Client: Which surface of my target, a multi-ubiquitin domain-containing protein, does this nanobody cover?

The target sequence: MSESNVFEAEDVSAAVQAGRPVRDHGPYSVLIGDEALRFVGAVINDPIVTGSQILALARIRNAVEHQVFQILVTGRLEEISPDESVDLRAAGVEKFIVFESDSSYRMLVNDQSLEWGARQISGATLKTLAGVDVNDFDVWEIIVGGKDNLIGNKEFVDLTKPGVERFATKRFEAHIVVNAKPKIVHSRSLSYRDLVELAFPGSPHPANTVYTIDYDNGPHEFPEGSVVDGQYVHVKEGMEFYVIVSDQS

The starting nanobody: QVQLVESGGGLVQAGGSLRLSCAASGRTNDYTRMAWFRRAPGKEREFVAAIRLTSDSTYYTDSVKGRFTISRDHAKNTVSLQMNSLRPEDTAVYYCAALRRRRLLPENVESWGQGTRVTVSA

Structure prediction before any mutation:
């Protein structure tokens, strides 16, 4: 018996993500979300849960029109039928998703075969399922014999078309020019100080030195402009920067 | 459209074994499950076994658990049903099926094979 009769629910998602054993006895806190990956905590006492119990926790009574998926710590998605049991202590289940659908679709994400319970999926969701940062990475639909299609974070891909859609994530990459020299950057924004370092890599930057930073070939809305200390600029492919030391006595 | 062709049926004595095979060819839709159904004389098609294509998880009707094993060959895009300890009540036409829906009912089958006959004699 513990020295206290009061203790918190075991956070299943946190335990699984940390690679630590899930506590042998409840209560348990589990995450239940929708196809937009919006998760809400729910408490259950029994470590052996069924798909019907997950639906009930989500306030859903009509199992026929809904599907429950478990998201494993490995990133895999596995459907749980209403009468199928999962042991929270053993399964490696990080989260649950409930789909308002009775059909599922296959796709490949970085060569991993995944099953998805909705007719479409967003770029942000694909990146989250791939385990990558939605801002630091791009996701592409791979087009055999054609140009791959960049999928925006809020853009949806239709999974109901014939064939198995294939997606690949890649770290964001842009090719810019700084003081006539080509540079490759992996951030969607650059600070004034980032640009100074790109222009004069490894050089000391004394605190009283002021740089003038101008750019052109920028985004359509702001094709040219300036960057001052404390500011950031949105990166566009092919952007040109001019960084010079200002003599402001 | 996917085409499903079964093979491996035949006549076998009770207690014997058979291995059914289902080759999938043609245009492949995003089916998530492959299954075997059977139809005994005078009866409707009933679910026998299924395999989930993303995880290889398997499902069986109670009357065949421990005797039948569903498996697949990823390279050949085939699904097999190993049937051991066969009984006369296993006599039926066996159908390969492709499904996108989680409920393993005949009305949810997207594509059927033509069937292969299994006869188990006493």
């Amino acid at each position: 018996m513990s020295e206290s009769n009061v203790f918190e629910a075991e956070d299943v998602s946190a335990a699984v993500q940390a690679g630590r054993p899930v506590r042998d006895h409840g209560p348990y806190s589990v995450l239940i979300g929708d196809e937009a990956l919006r998760f809400v905590g729910a408490v259950i006492n029994d470590p052996i849960v069924t798909g019907s119990q997950i639906l009930a926790l989500a306030r859903i009574r009509n199992a026929v029109e809904h599907q429950v998926f478990q998201i494993l710590v490995t990133g895999r998605l596995e459907e749980i039928s209403p009468d199928e049991s999962v042991d929270l202590r053993a399964a490696g289940v990080e989260k649950f998703i409930v789909f308002e659908s009775d059909s599922s679709y296959r796709m490949l994400v970085n060569d991993q075969s995944l099953e998805w319970g909705a007719r479409q999926i967003s770029g942000a969701t694909l990146k989250t399922l791939a385990g990558v940062d939605v801002n630091d990475f791009d996701v592409w639909e791979i087009i055999v014999g054609g140009k791959d299609n960049l999928i925006g974070n809020k853009e949806f891909v239709d999974l109901t078309k014939p064939g198995v859609e294939r997606f690949a994530t890649k770290r964001f990459e842009a090719h810019i020019v700084v003081n006539a020299k080509p540079k490759i950057v992996h951030s969607r924004s650059l600070s004034y100080r980032d640009l100074v370092e790109l222009a004069f890599p490894g050089s000391p930057h004394p605190a009283n030195t002021v740089y003038t930073i101008d750019y052109d070939n920028g985004p359509h809305e702001f094709p040219e402009g300036s960057v001052v200390d404390g500011q950031y600029v949105h990166v566009k492919e092919g952007m040109e920067f001019y960084v010079i030391v200002s003599d402001q006595s | 459209q996917v085409q499903l062709v079964e093979s491996g049926g035949g006549l076998v004595q009770a207690g014997g074994s058979l291995r059914l095979s289902c080759a999938a060819s043609g245009r492949t839709n995003d089916y998530t499950r492959m299954a075997w159904f059977r139809r005994a004389p005078g009866k409707e098609r009933e679910f026998v076994a299924a395999i989930r294509l993303t995880s290889d998880s398997t499902y069986y009707t109670d009357s065949v658990k421990g005797r039948f094993t569903i498996s697949r060959d990823h390279a050949k895009n085939t699904v097999s049903l190993q049937m051991n300890s066969l009984r006369p009540e296993d006599t039926a036409v066996y159908y390969c099926a492709a499904l996108r829906r989680r409920r393993l009912l005949p009305e949810n089958v997207e594509s059927w094979g033509q069937g292969t006959r299994v006869t188990v004699s006493a």

Consultant: It covers the target strand carrying S104, Y105 and R106, nearby strands bearing E79 and E115, and the surrounding loops. All structures and outcomes here are computed predictions, untested by experiment. Numbering runs sequentially along each chain, with no antibody scheme. Each mutant is compared with the reference, the best design so far.

Client: What happens to binding when the binder carries D30S?

Consultant: It probably improves, and this mutant becomes the reference. In CDR1, D30 only grazes target G163 and V164. S30 rests against target Y105 and R106, forms a backbone-to-backbone hydrogen bond with R106 and bonds to the L159 backbone. Binder T54 also gains contact with target S113. A small, uncharged residue seems to let the loop settle against the strand.

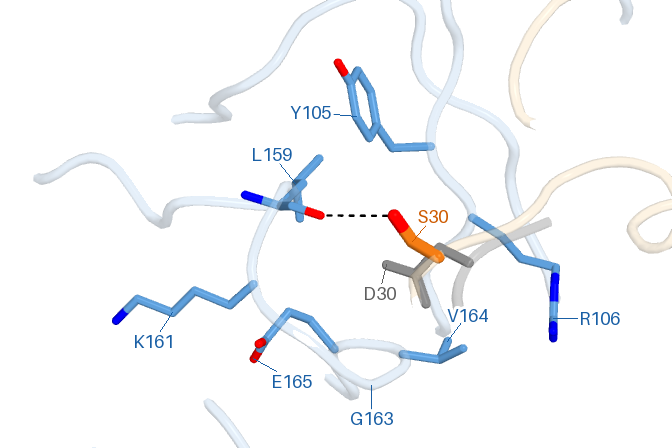
D30S near target Y105, R106 and L159, with the old side chain gray, the new one orange and target residues blue. Each close-up shows one of several predicted models, with close polar atoms joined by dashes; a bond that most other predictions lack is treated as absent in the text.

Client: Should T32H be avoided?

Consultant: Yes, predicted binding drops sharply. T32 in CDR1 hydrogen-bonds to target S104 and nestles among Y105, R106 and E115. The mutant cannot be placed reliably, so its contacts are unknown, but a histidine ring may be too large for that space.

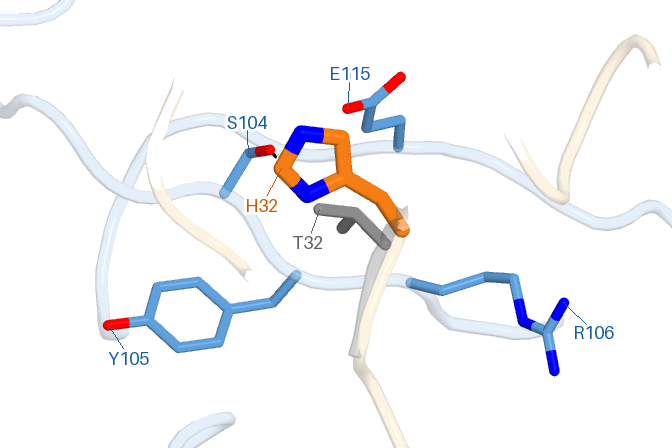
T32H beside target S104, Y105, R106 and E115.

Client: Is the R102Y version a better binder than the reference?

Consultant: No, it is predicted to be poorer. R102 in CDR3 forms a salt bridge with target E79, touches P82 and hydrogen-bonds to the A63 and H66 backbones. No dependable arrangement emerges with tyrosine, whose rigid ring perhaps fits less well than a flexible polar chain.

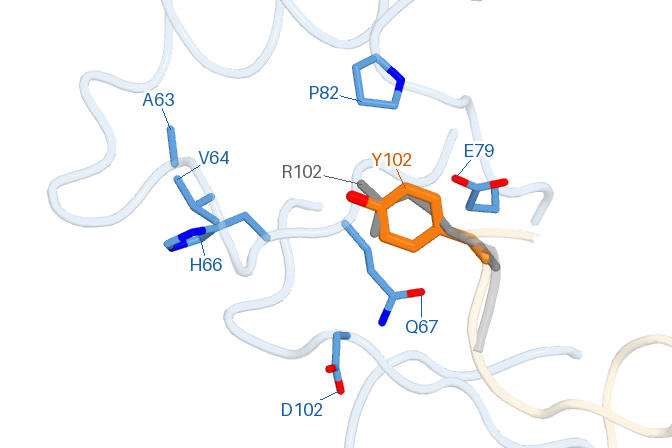
R102Y among target A63, H66, E79 and P82.

Client: Is the binder worse after T54V?

Consultant: No, it is expected to bind better, so V54 joins the reference. T54 in CDR2 lies against target R106, S113, L114 and E115, and valine keeps all but S113. Replacing a hydroxyl with a methyl may make the side chain easier to bury, though no new contact explains the gain.

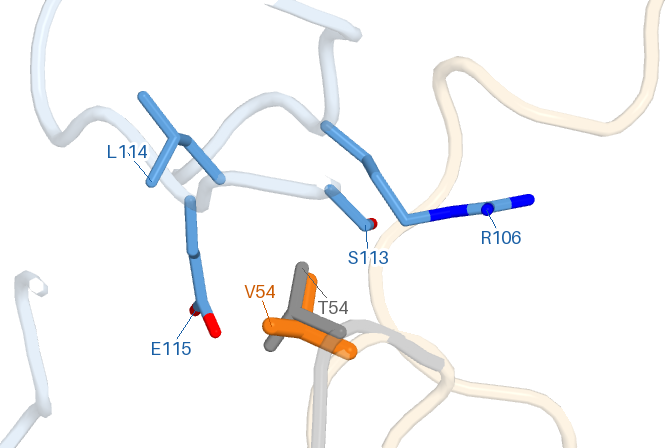
T54V against target R106, S113, L114 and E115.

Client: What happens with N29E and R100K together?

Consultant: Binding probably deteriorates severely. N29 in CDR1 only brushes target R106 and G163, while R100 in CDR3 pairs its backbone with target S104 and leans on Y105. The mutant's position on the target is uncertain, and neither mutation can be blamed alone.

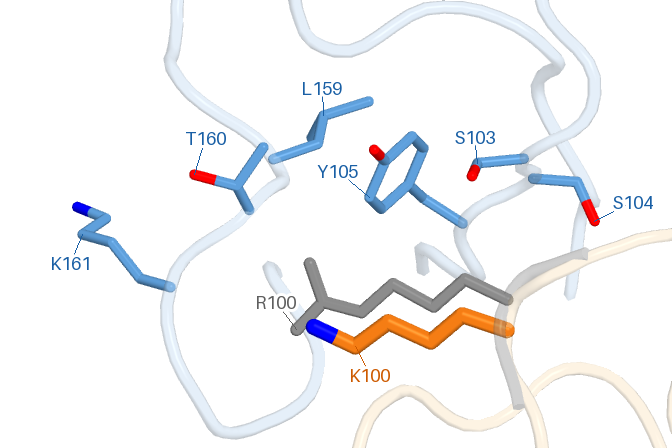
R100K, one mutation of the pair, near target S104 and Y105.

Client: Should Y31F be avoided?

Consultant: Not necessarily; it is predicted to be neutral, and the reference keeps Y31. Either residue at this CDR1 position hydrogen-bonds to target R106 through its own backbone, so the tyrosine hydroxyl appears dispensable.

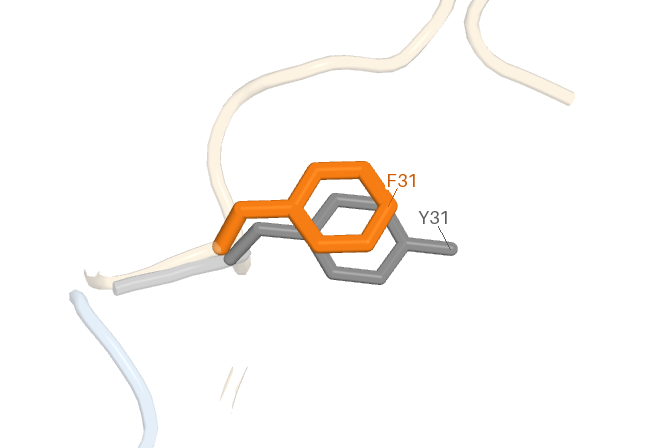
Y31F, with no target residue close enough to be drawn.

Client: Does R52Y with R103L make a better binder?

Consultant: No, the prediction is a poorer one. R52 in CDR2 has a salt bridge to target E79, which tyrosine scarcely reaches. R103 in CDR3 rests on target V64, which leucine only skims, and neighboring CDR3 contacts shift too. Losing the charge pair is a plausible cause, but the two effects are not separated.

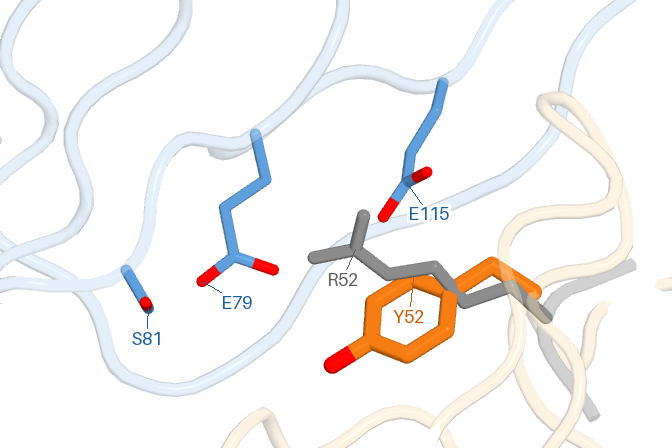
R52Y, one mutation of the pair, near target E79, S81 and E115.

Client: Is the binder worse after N29S?

Consultant: No, modelled binding is about the same, and N29 stays. Both residues sit at the fringe of target R106 and G163, with serine also grazing V164. Neither small polar side chain seems to contribute much.

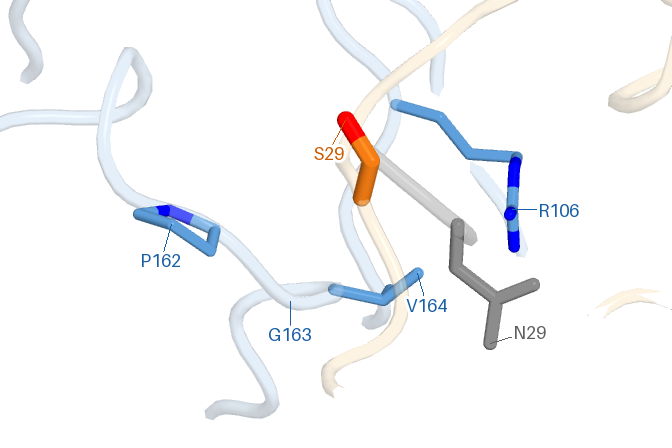
N29S near target R106, G163 and V164.

Client: What does S30R do to binding?

Consultant: It probably weakens it. The backbone pairing of S30 with target R106 disappears, and arginine makes only glancing contact with target S104 and T160. Binder T28 picks up a backbone hydrogen bond to target R106, apparently without compensating. The long side chain may unseat the loop.

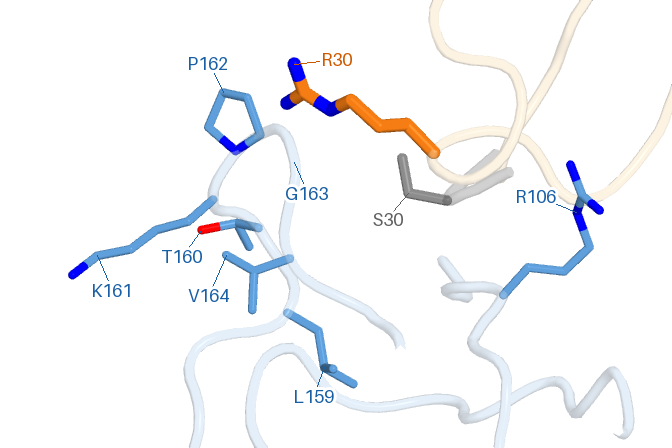
S30R near target R106, L159 and T160.

Client: Should I avoid R102Q?

Consultant: Not necessarily; the computed effect is neutral, and R102 stays. In this reference, arginine touches target P82 and bonds to the A63 backbone. Glutamine instead hydrogen-bonds to target E79, and both pair backbones with target D102. Given the tyrosine result, a flexible polar chain may matter more than charge.

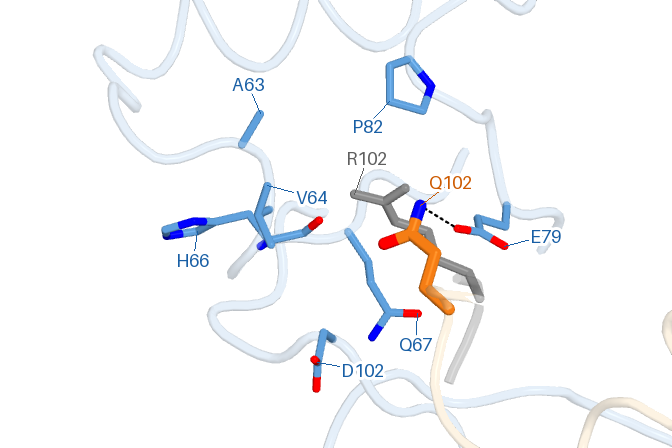
R102Q among target A63, E79, P82 and D102.

Client: Is the version with N29S and S30D better than the reference?

Consultant: No, it is expected to be poorer. S29 gains contact with target V164, but D30 loses the backbone pairing with target R106 and hovers at the edge of the site. Since N29S alone is neutral, aspartate is the likely cause, consistent with the first mutant.

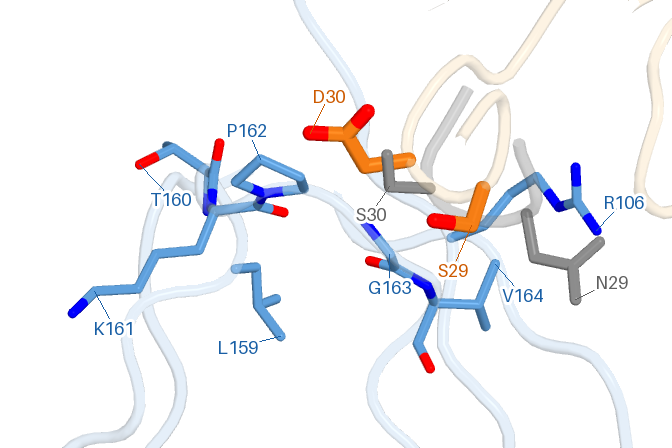
S30D and N29S near target R106, K161, G163 and V164.

Client: Is the binder worse after S30P plus R100S?

Consultant: No, predicted binding is about the same, and neither is carried forward. P30 keeps the backbone bond to target R106 and lies against Y105 and T160. S100 keeps the backbone bond to target S104 but gives up Y105, and binder R101 loses contact with target S103. The preserved backbone bonds may be what counts, although opposing effects could cancel.

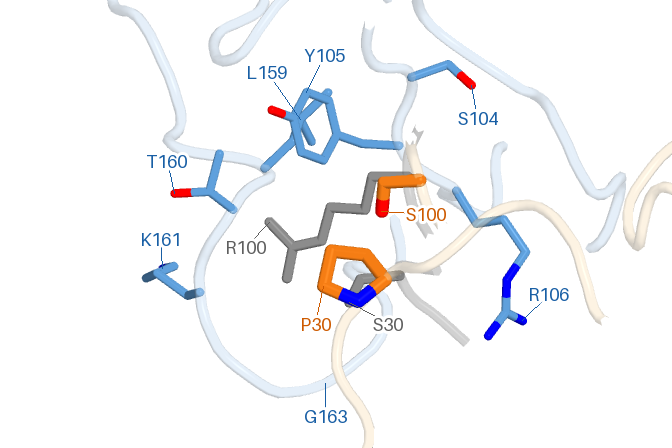
S30P and R100S beside target S104, Y105, R106 and T160.

Client: What happens when the binder carries N29F and R101Q?

Consultant: Binding probably improves greatly, and both enter the reference. Where N29 hardly reaches the target, F29 lies across target R106, M107, L108 and E165, its backbone hydrogen-bonding to R106. In CDR3, Q101 still touches target D102 and S103 but loses the salt bridge to D102, and binder R102 releases target A63. Burial of the large nonpolar ring is the likelier explanation, though this pair alone cannot establish that.

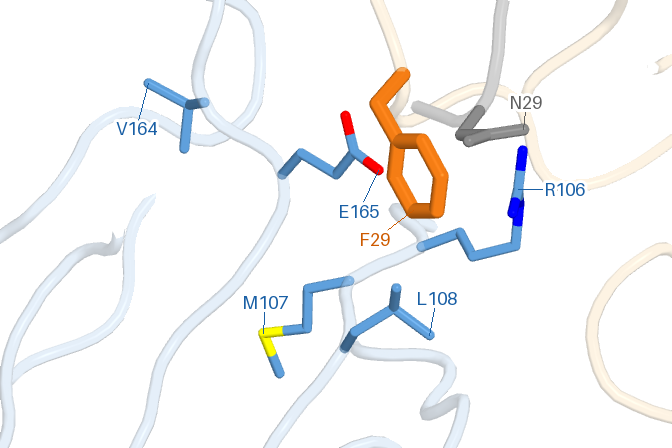
N29F, one mutation of the pair, against target R106, M107, L108 and E165.

Client: Should R27F with F29R be avoided?

Consultant: Yes, computed binding falls steeply. R27 in CDR1 rests on target P162 and pairs backbones with G163, whereas F27 holds no lasting contact. R29 loses the ring's contacts and merely skirts target P162 to V164. Arginine and phenylalanine apparently cannot trade places, though each mutation's share is unknown.

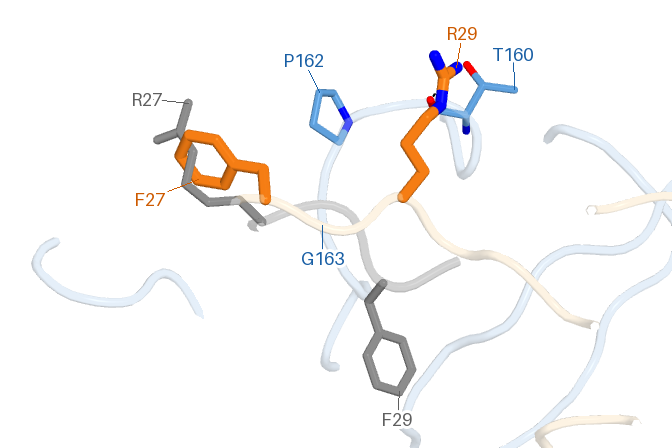
F29R and R27F near target T160, P162 and G163, with the old binder laid onto the new pose.

Client: Is the Q101R version a better binder?

Consultant: No, the two are predicted to be on par, so Q101 stays. Arginine keeps the contacts with target D102 and S103 and restores the D102 salt bridge, to no evident benefit. That points to N29F as the source of the earlier large gain.

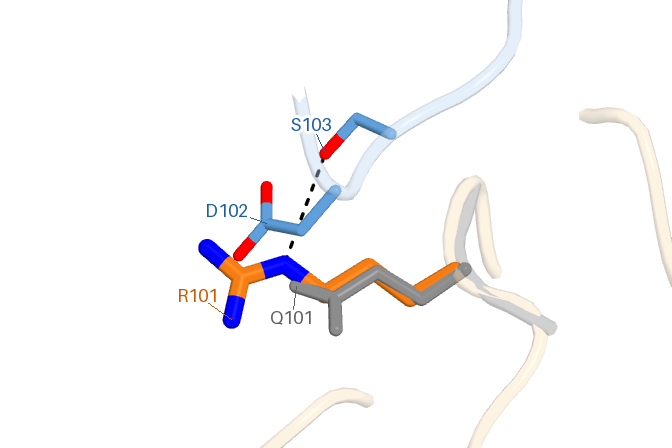
Q101R beside target D102 and S103.

Client: Is the binder worse after Y31E and R100L?

Consultant: Yes, it is expected to bind far worse. E31 keeps its backbone bond to target R106, and L100 retains target S104 and Y105 while losing T160. Elsewhere, binder F29 slips off target M107 and L108, and binder R27 loses its bond to target G163. An aromatic residue at binder position 31 may support CDR1's shape, but R100L could also be responsible.

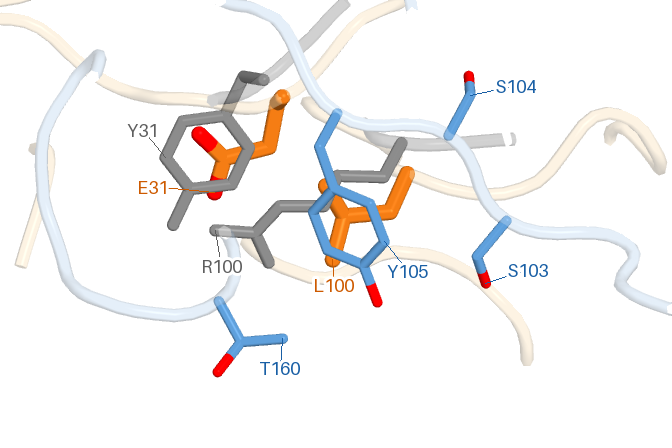
R100L and Y31E with target S103, S104, Y105 and T160.

Client: What happens to binding with T32S?

Consultant: It probably deteriorates sharply. Serine still hydrogen-bonds to target S104 but loses threonine's contact with Y105 and R106. Binder R27 and F29 also lose their backbone bonds to the target, and F29 leaves target M107. Threonine seems to fill a snug space that steadies CDR1, with serine too small and histidine too large.

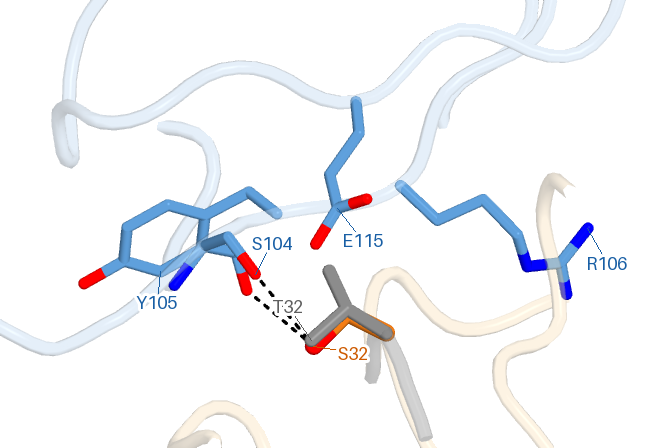
T32S beside target S104, Y105, R106 and E115.

Client: Which design is best overall?

Consultant: The one carrying N29F, D30S, T54V and R101Q. It is predicted to bind far better than the start, with a confidently modelled interface.

Its sequence: QVQLVESGGGLVQAGGSLRLSCAASGRTFSYTRMAWFRRAPGKEREFVAAIRLVSDSTYYTDSVKGRFTISRDHAKNTVSLQMNSLRPEDTAVYYCAALRQRRLLPENVESWGQGTRVTVSA

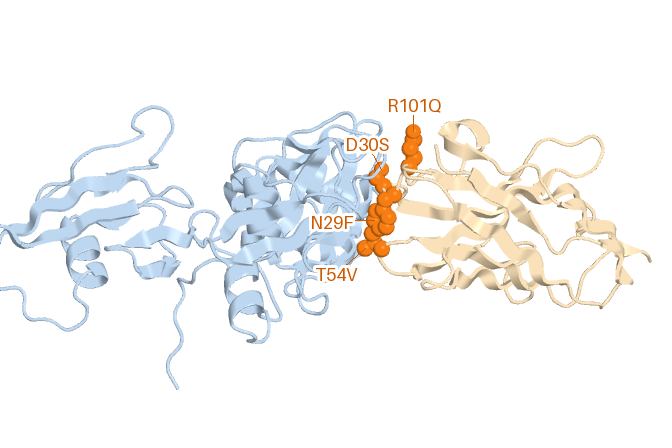
The whole final complex, with the target pale blue, the binder pale orange and side chains that differ from the start as orange spheres.

Client: What does this target want from a binder?

Consultant: The predictions favor a CDR1 seated closely along target S104 to L108. That means phenylalanine at binder position 29, threonine at 32, and a compact, uncharged residue such as serine at 30 that preserves backbone pairing with target R106. They also favor valine at binder position 54. The best design keeps R27 against target P162, and R33, R52 and R102 facing the acidic patch of target E79 and E115, though the mutants do not show that any one of these charges is essential.

The binder appears to tolerate tyrosine or phenylalanine at 31, and arginine or glutamine at 101 or 102, while position 100 may act largely through its backbone. The predictions argue against aspartate or arginine at 30, histidine or serine at 32, and tyrosine at 102. They also disfavor N29E with R100K, R52Y with R103L, R27F with F29R, and Y31E with R100L, each judged only as a pair.